Point mutations in a minibinder against an antibiotic biosynthesis monooxygenase domain protein

Target, a cyanobacterial antibiotic biosynthesis monooxygenase domain protein: MVNTKIRVLARVVAHPGKEEKLKALLLEIVEATRKEPGCITYELLQSPAIPTEFAFVAEWESEQAWRVHLDSAHIQQAFLEGEELFASPPDIRHYVLLA

Starting minibinder, 89 residues: RTIEEVEQAIKDAYELSPDVFNDYMQQAFVIHEKIRAAEARGGGAEEEIRRLKEELRVLKANYKATHARIEERLARLNAELRRLKAAAQ

Predicted structure:
Amino acid sequence: MVNTKIRVLARVVAHPGKEEKLKALLLEIVEATRKEPGCITYELLQSPAIPTEFAFVAEWESEQAWRVHLDSAHIQQAFLEGEELFASPPDIRHYVLLA
Amino acid sequence: RTIEEVEQAIKDAYELSPDVFNDYMQQAFVIHEKIRAAEARGGGAEEEIRRLKEELRVLKANYKATHARIEERLARLNAELRRLKAAAQ
């Protein structure tokens, strides 16, 4: 009804040489996000072939829970801290599960 | 106000927030790219870099103020919702 679960895929790319700093920032995001209401899973991935490329794979109880997360202080602060580390704006997309 | 009306106001505020954030991010990225390009050119770009950093500082301060106003509104709405739910028991 109101609580349609969603999946979120986010791609985050570091400037060359900034991989370790970005990884540390993203791991802090994971730790904090897993404590948030409505976060079902929250995983961080790094491409073994392209070490500058990271991805979040997440599941939320609802779109509302995910929007609260995006507006949260820790996410806002993380984006401000990461502005110099990102090679491009983070690509964040949400989906409903079909299969 | 009813519980439903306050809940809707909370949803509306959260729907507004991504637009404000996305606008900031787009503008900030453009400024960061200009700074990076100016730094790569080296000497002679010091004033341009200073101007761009000031522009970014102003943009960031405006965004932080706008976001804080939204957070304050959400805090008030959530407090109202708690009071209304307690009264309805």

The site is built mainly from the target's helical residues between Glu63 and Glu84, where the polar Arg67, Asp71, Gln76 and Glu83 lie among the hydrophobic Val68, Phe79 and Leu80. Target loops add His15 and the stretch around Pro89. All structures and binding effects described here are computed, and nothing has been measured.

The binder meets this surface with two helices. From the first, Tyr14, Phe21, Tyr24 and Phe29 supply aromatic packing, while Ser17, Tyr24, His32 and Arg36 form hydrogen bonds. The second contributes Lys60, Tyr63 and His67. Each step makes one mutation in the reference, meaning the best design so far, and is judged against it. The starting design is the first reference.

The first step changes binder Tyr63 to Phe, removing the hydroxyl from a second-helix residue that hydrogen bonds to target Gln76. The variant comes out behind in the prediction. It has no reliable bound pose, so its contacts cannot be read, but the loss of a single hydroxyl suggests that the bond to Gln76 matters.

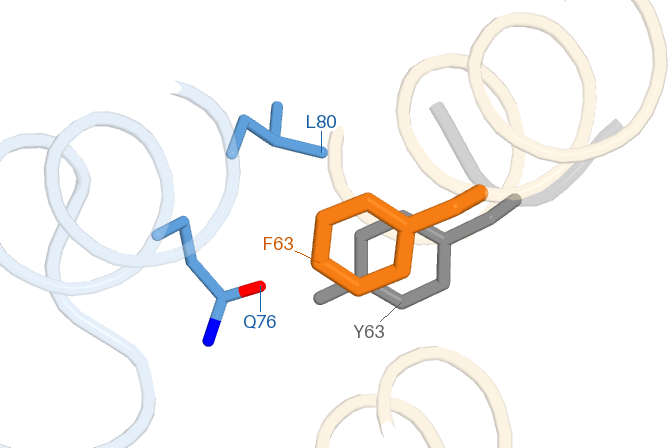
Tyr63 to Phe, laid onto the reference pose near target Gln76 and Leu80, with the old side chain gray, the new one orange and target residues blue. Each close-up shows one of several predicted models, with close polar atoms joined by dashes; the text counts only contacts that most of the models share.

Further along the second helix, binder Glu71 sits close to another negative charge, target Asp71. With Glu71 to Leu, the modelled interface improves greatly, and this variant becomes the reference. The leucine packs against Asp71, as binder His67 now does too, while binder Tyr14 loses its packing with Asp71 and binder Phe29 with target Pro89. The likely gain is relief of charge repulsion, helped by a neutral side chain that fits against the aspartate.

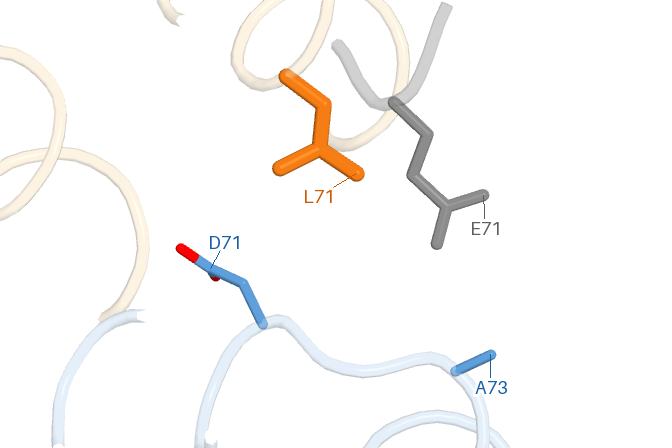
Glu71 to Leu, with target Asp71 and Ala73.

In the new reference, binder Tyr63 hydrogen bonds to target Gln76 and lies against both Gln76 and Leu80. Tyr63 to Asn ranks far lower, and the binder can no longer be placed with confidence. Asparagine can form hydrogen bonds, but it is probably too short to reach the same partner, and it has no ring to pack.

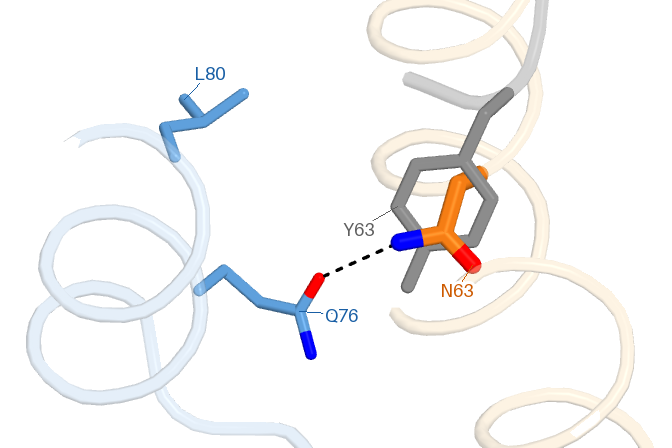
Tyr63 to Asn, with target Gln76 and Leu80.

Leu74 to Tyr enlarges a residue of the binder's second helix that only grazes target Asp71. The predicted effect is negative. The tyrosine does form a hydrogen bond to target Gln64, so the contacts do not account for the decline; an added bond is no guarantee of a better design.

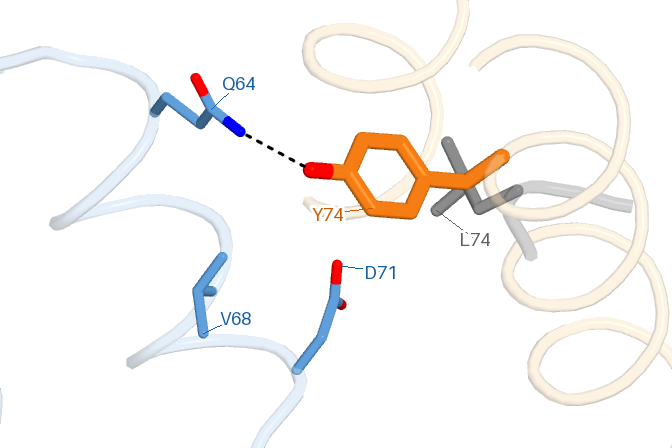
Leu74 to Tyr, with target Gln64, Val68 and Asp71.

Binder His67 hydrogen bonds to target Asp71 and rests against Asp71 and Gln76. Changing His67 to Tyr is predicted to be strongly deleterious. No dependable pose emerges, though one plausible reading is that the longer side chain cannot put its polar group where the imidazole meets the aspartate.

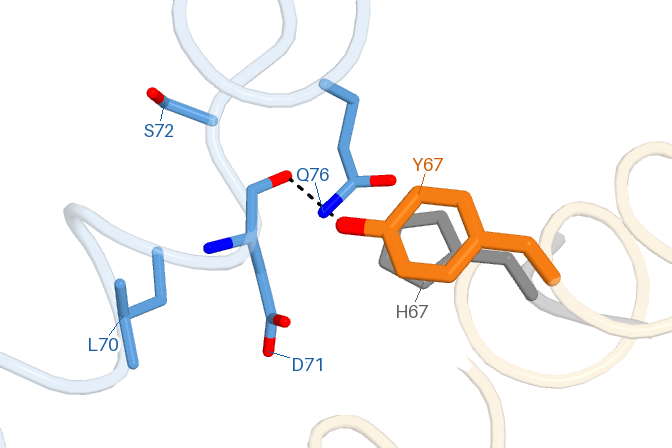
His67 to Tyr, with target Leu70, Asp71, Ser72 and Gln76.

The next step, Leu74 to Val, shortens the binder side chain that brushes target Asp71. The variant ranks far lower. Valine makes no lasting contact with the target, although binder Phe29 regains target Pro89. So small a change in contacts hardly explains the result. Since valine and tyrosine both favor helices less than leucine does, Leu74 may serve mainly to support the binder's own structure.

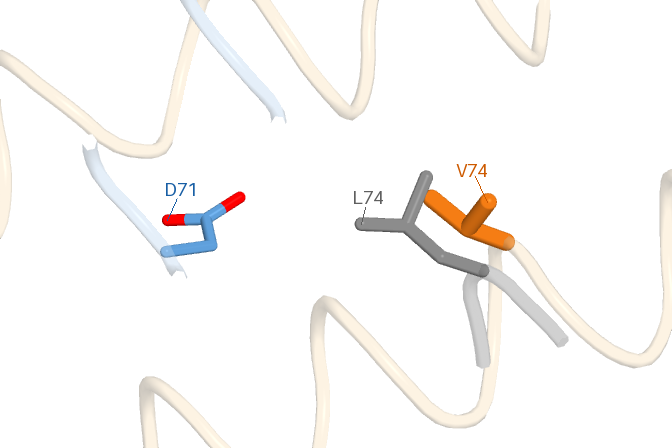
Leu74 to Val, with target Asp71.

His67 to Arg puts a positive charge in place of the binder ring that touches target Asp71 and Gln76. This design comes out far behind in the prediction. Its contacts look attractive: the arginine forms a salt bridge with Asp71, hydrogen bonds to that residue's backbone and to Gln76, and packs against both, with further packing gained elsewhere. They leave the outcome unexplained, but together with the tyrosine variant it suggests a position suited to the compact histidine.

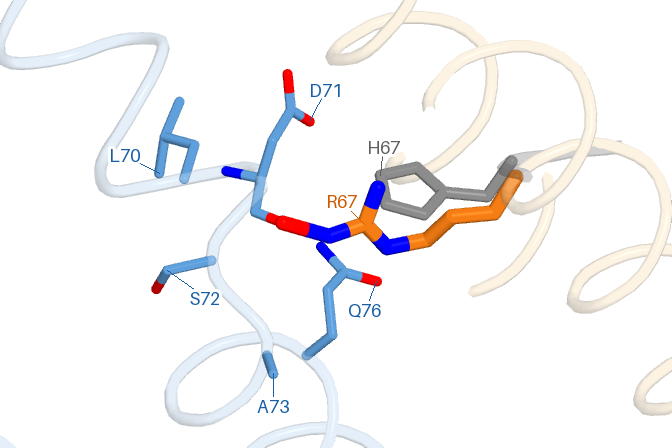
His67 to Arg, with target Leu70, Asp71, Ser72, Ala73 and Gln76.

Late in the first helix, binder Arg36 lies against target His15. With Arg36 to Lys, the modelled interface deteriorates sharply. Lysine holds no stable target contact, and binder Phe29 loses target Ser88, although binder Met25 and Lys60 gain packing. The charge is unchanged, so the arginine's reach and its flat guanidinium group, which can lie against a histidine ring, are probably what count.

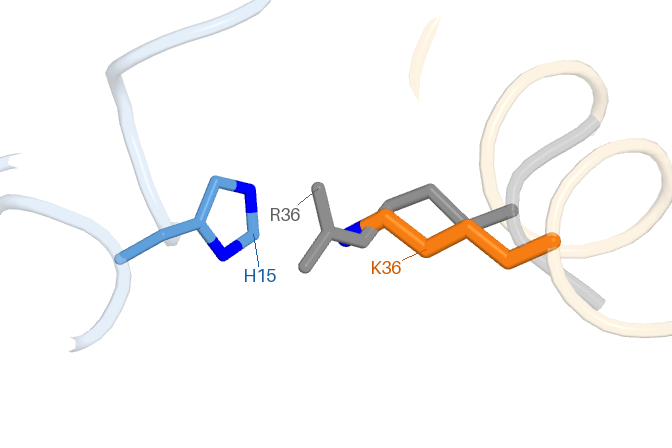
Arg36 to Lys, with target His15.

Tyr63 to Gln substitutes a flexible amide for the binder ring that contacts target Gln76 and Leu80. The predicted effect is strongly negative, and again the pose is uncertain. All three replacements are consistent with a need for both parts of tyrosine: keeping only the ring is costly, and offering only a polar group is costlier.

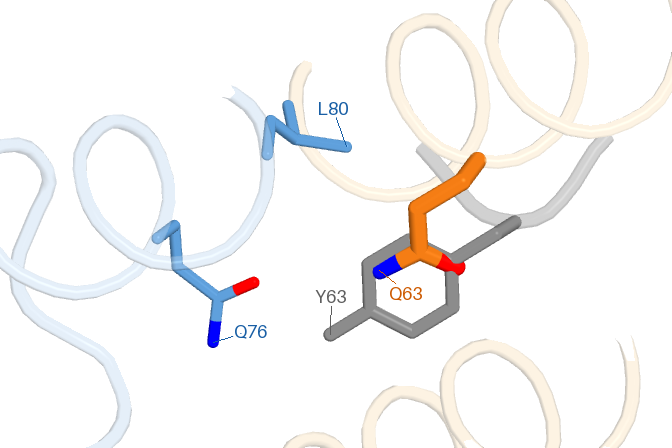
Tyr63 to Gln, with target Gln76 and Leu80.

Binder Glu15, on the first helix, makes only glancing contact with target Arg67. Glu15 to Tyr ranks lower than the reference. The new ring packs against Arg67, and binder Lys60 gains contact with target Leu80. Giving up a negative charge near the arginine may outweigh this packing, though the contacts show no clear cause.

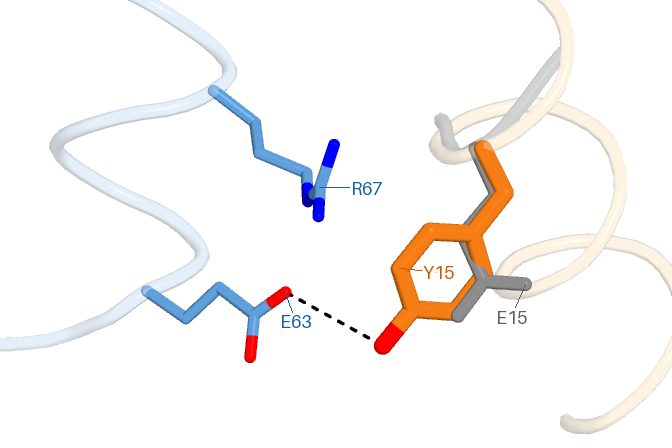
Glu15 to Tyr, with target Glu63 and Arg67.

Glu33 to His alters a first-helix residue of the binder that lies just within reach of target His15. The mutation is predicted to be deleterious. The new histidine finds no consistent partner, and packing is lost between binder His32 and target Glu84 and between binder Arg36 and His15, while Phe29 recovers target Pro89. Disturbance of these neighbors is a plausible cause, in line with the sensitivity of Arg36.

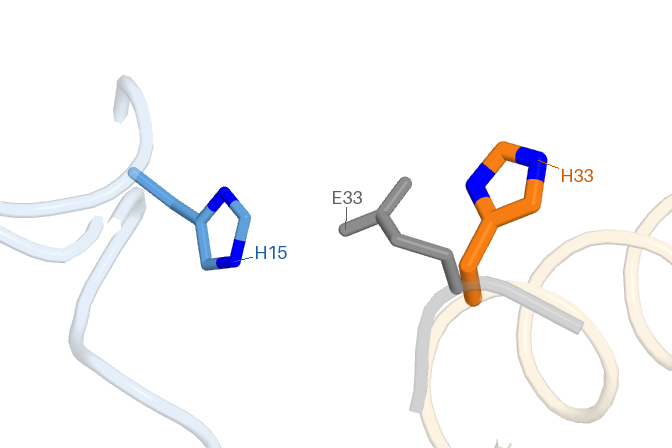
Glu33 to His, with target His15.

Binder Pro18 sits within the first helix and scarcely contacts target Arg67. Pro18 to Gly comes out ahead in the prediction and joins Leu71 in the reference. Glycine touches Arg67 just as lightly, but further along the helix binder Met25 gains packing with target Pro90, and Gln26 and Phe29 with target Pro89. The benefit seems indirect: removing the rigid proline may let the helix settle against the target loop.

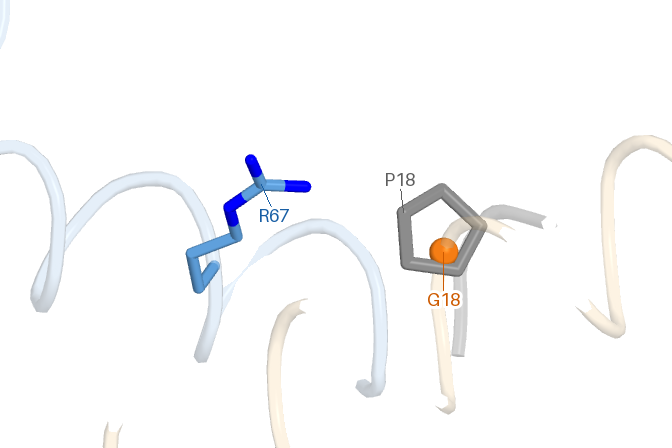
Pro18 to Gly, with target Arg67.

Phe21 to Arg replaces the binder ring that rests on target Phe79. The modelled interface deteriorates. Arginine keeps that contact, adds target Leu70 and forms a salt bridge with Asp71; elsewhere binder Met25 and Lys60 gain packing, while Tyr14 loses target Gln64. The cost of taking a charged group out of water beside a hydrophobic patch may exceed what the salt bridge returns.

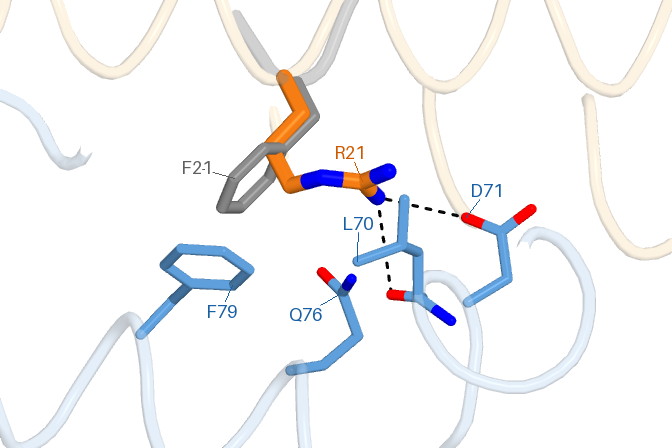
Phe21 to Arg, with target Leu70, Asp71, Gln76 and Phe79.

One helical turn on, binder Met25 contacts target Phe86 and Pro90. The predicted effect of Met25 to His is positive, and the mutation is carried forward. Histidine packs against target Phe79 instead. Binder Phe21 extends its contacts to target Leu70 and Ile92, and binder Glu33 hydrogen bonds to His15, while binder Tyr63 and Lys64 lose target Leu80. A compact ring at position 25 may help Phe21 seat more fully in the hydrophobic patch.

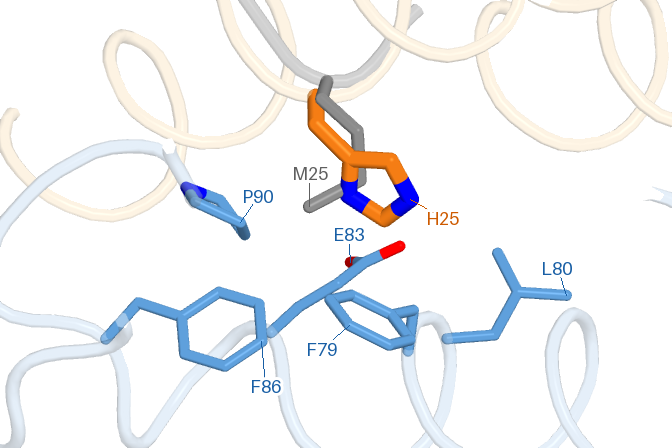
Met25 to His, with target Phe79, Leu80, Glu83, Phe86 and Pro90.

His25 to Lys exchanges that ring on target Phe79 for a flexible, charged chain. The variant ranks lower. Lysine still reaches Phe79, but binder Phe21 loses target Leu70 and Ile92, which suggests that touching Phe79 is insufficient and that the effect on the neighboring ring matters.

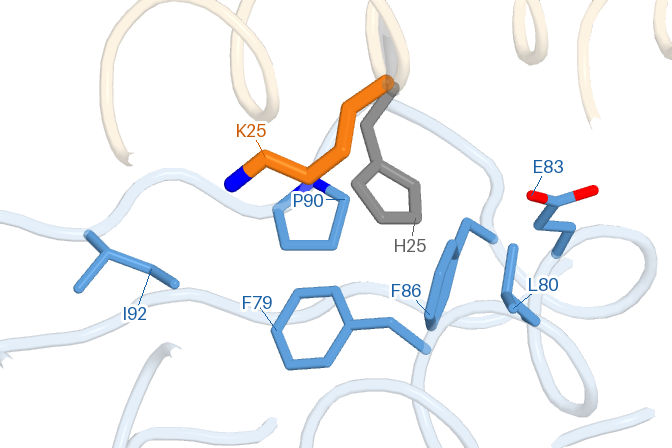
His25 to Lys, with target Phe79, Leu80, Glu83, Phe86, Pro90 and Ile92.

His25 to Ser places a small polar group where the binder's histidine meets target Phe79. It comes out behind in the prediction. Serine merely skims target Pro89, and the contacts that binder Phe21 and Glu33 gained with histidine disappear. Binder Tyr63 and Lys64 regain target Leu80, and binder Glu7 touches target Met1, apparently without compensating. As with lysine, poorer seating of Phe21 is a likely reason.

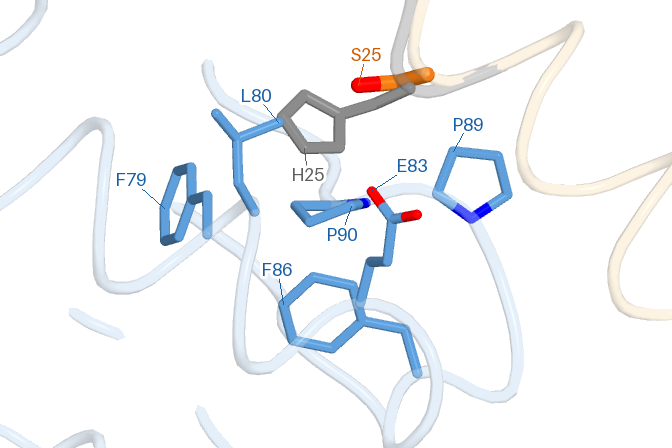
His25 to Ser, with target Phe79, Leu80, Glu83, Phe86, Pro89 and Pro90.

The best design overall carries Pro18 to Gly, Met25 to His and Glu71 to Leu. It ranks far higher than the start, and its interface is predicted with confidence.

Final sequence: RTIEEVEQAIKDAYELSGDVFNDYHQQAFVIHEKIRAAEARGGGAEEEIRRLKEELRVLKANYKATHARILERLARLNAELRRLKAAAQ

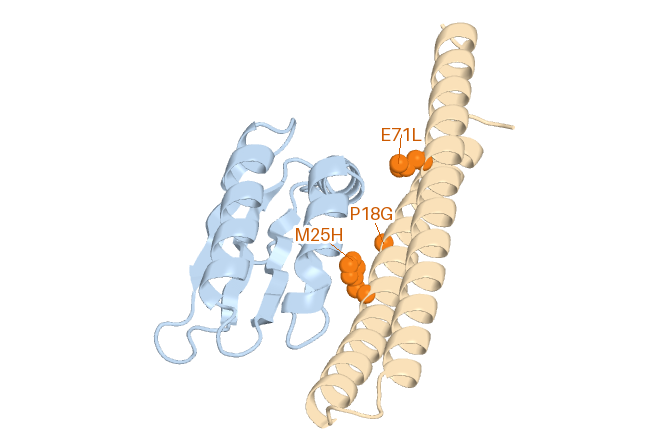
The final complex, with the target pale blue, the binder pale orange and the changed residues Gly18, His25 and Leu71 as orange spheres.

Against this target, the predictions favor a first helix lined with rings. Binder Tyr14 covers target Gln64, Arg67 and Val68; Phe21 occupies the patch of Leu70, Phe79 and Ile92, with His25 beside it on Phe79; Tyr24 lies on Leu80; and Phe29 follows the loop from Ala87 to Pro89. Target Glu83 takes hydrogen bonds from binder Tyr24 and His32 and a salt bridge from Lys60. Of these binder positions, only 21 and 25 are varied here, so the importance of the others is inferred from their contacts. At target His15, the preferred binder pair is arginine at 36 and glutamate at 33.

Around target Asp71 and Gln76, the predictions favor well-fitted hydrogen-bonding groups, notably binder Tyr63 and His67, with a neutral leucine at 71 and leucine retained at 74. They disfavor an acid facing Asp71, proline at binder position 18, and long positive side chains at 21 or 25 beside target Phe79. They also caution against judging a mutation by appearance: conservative swaps at binder positions 36, 63 and 74 all rank lower, as do the variants that add a salt bridge to Asp71.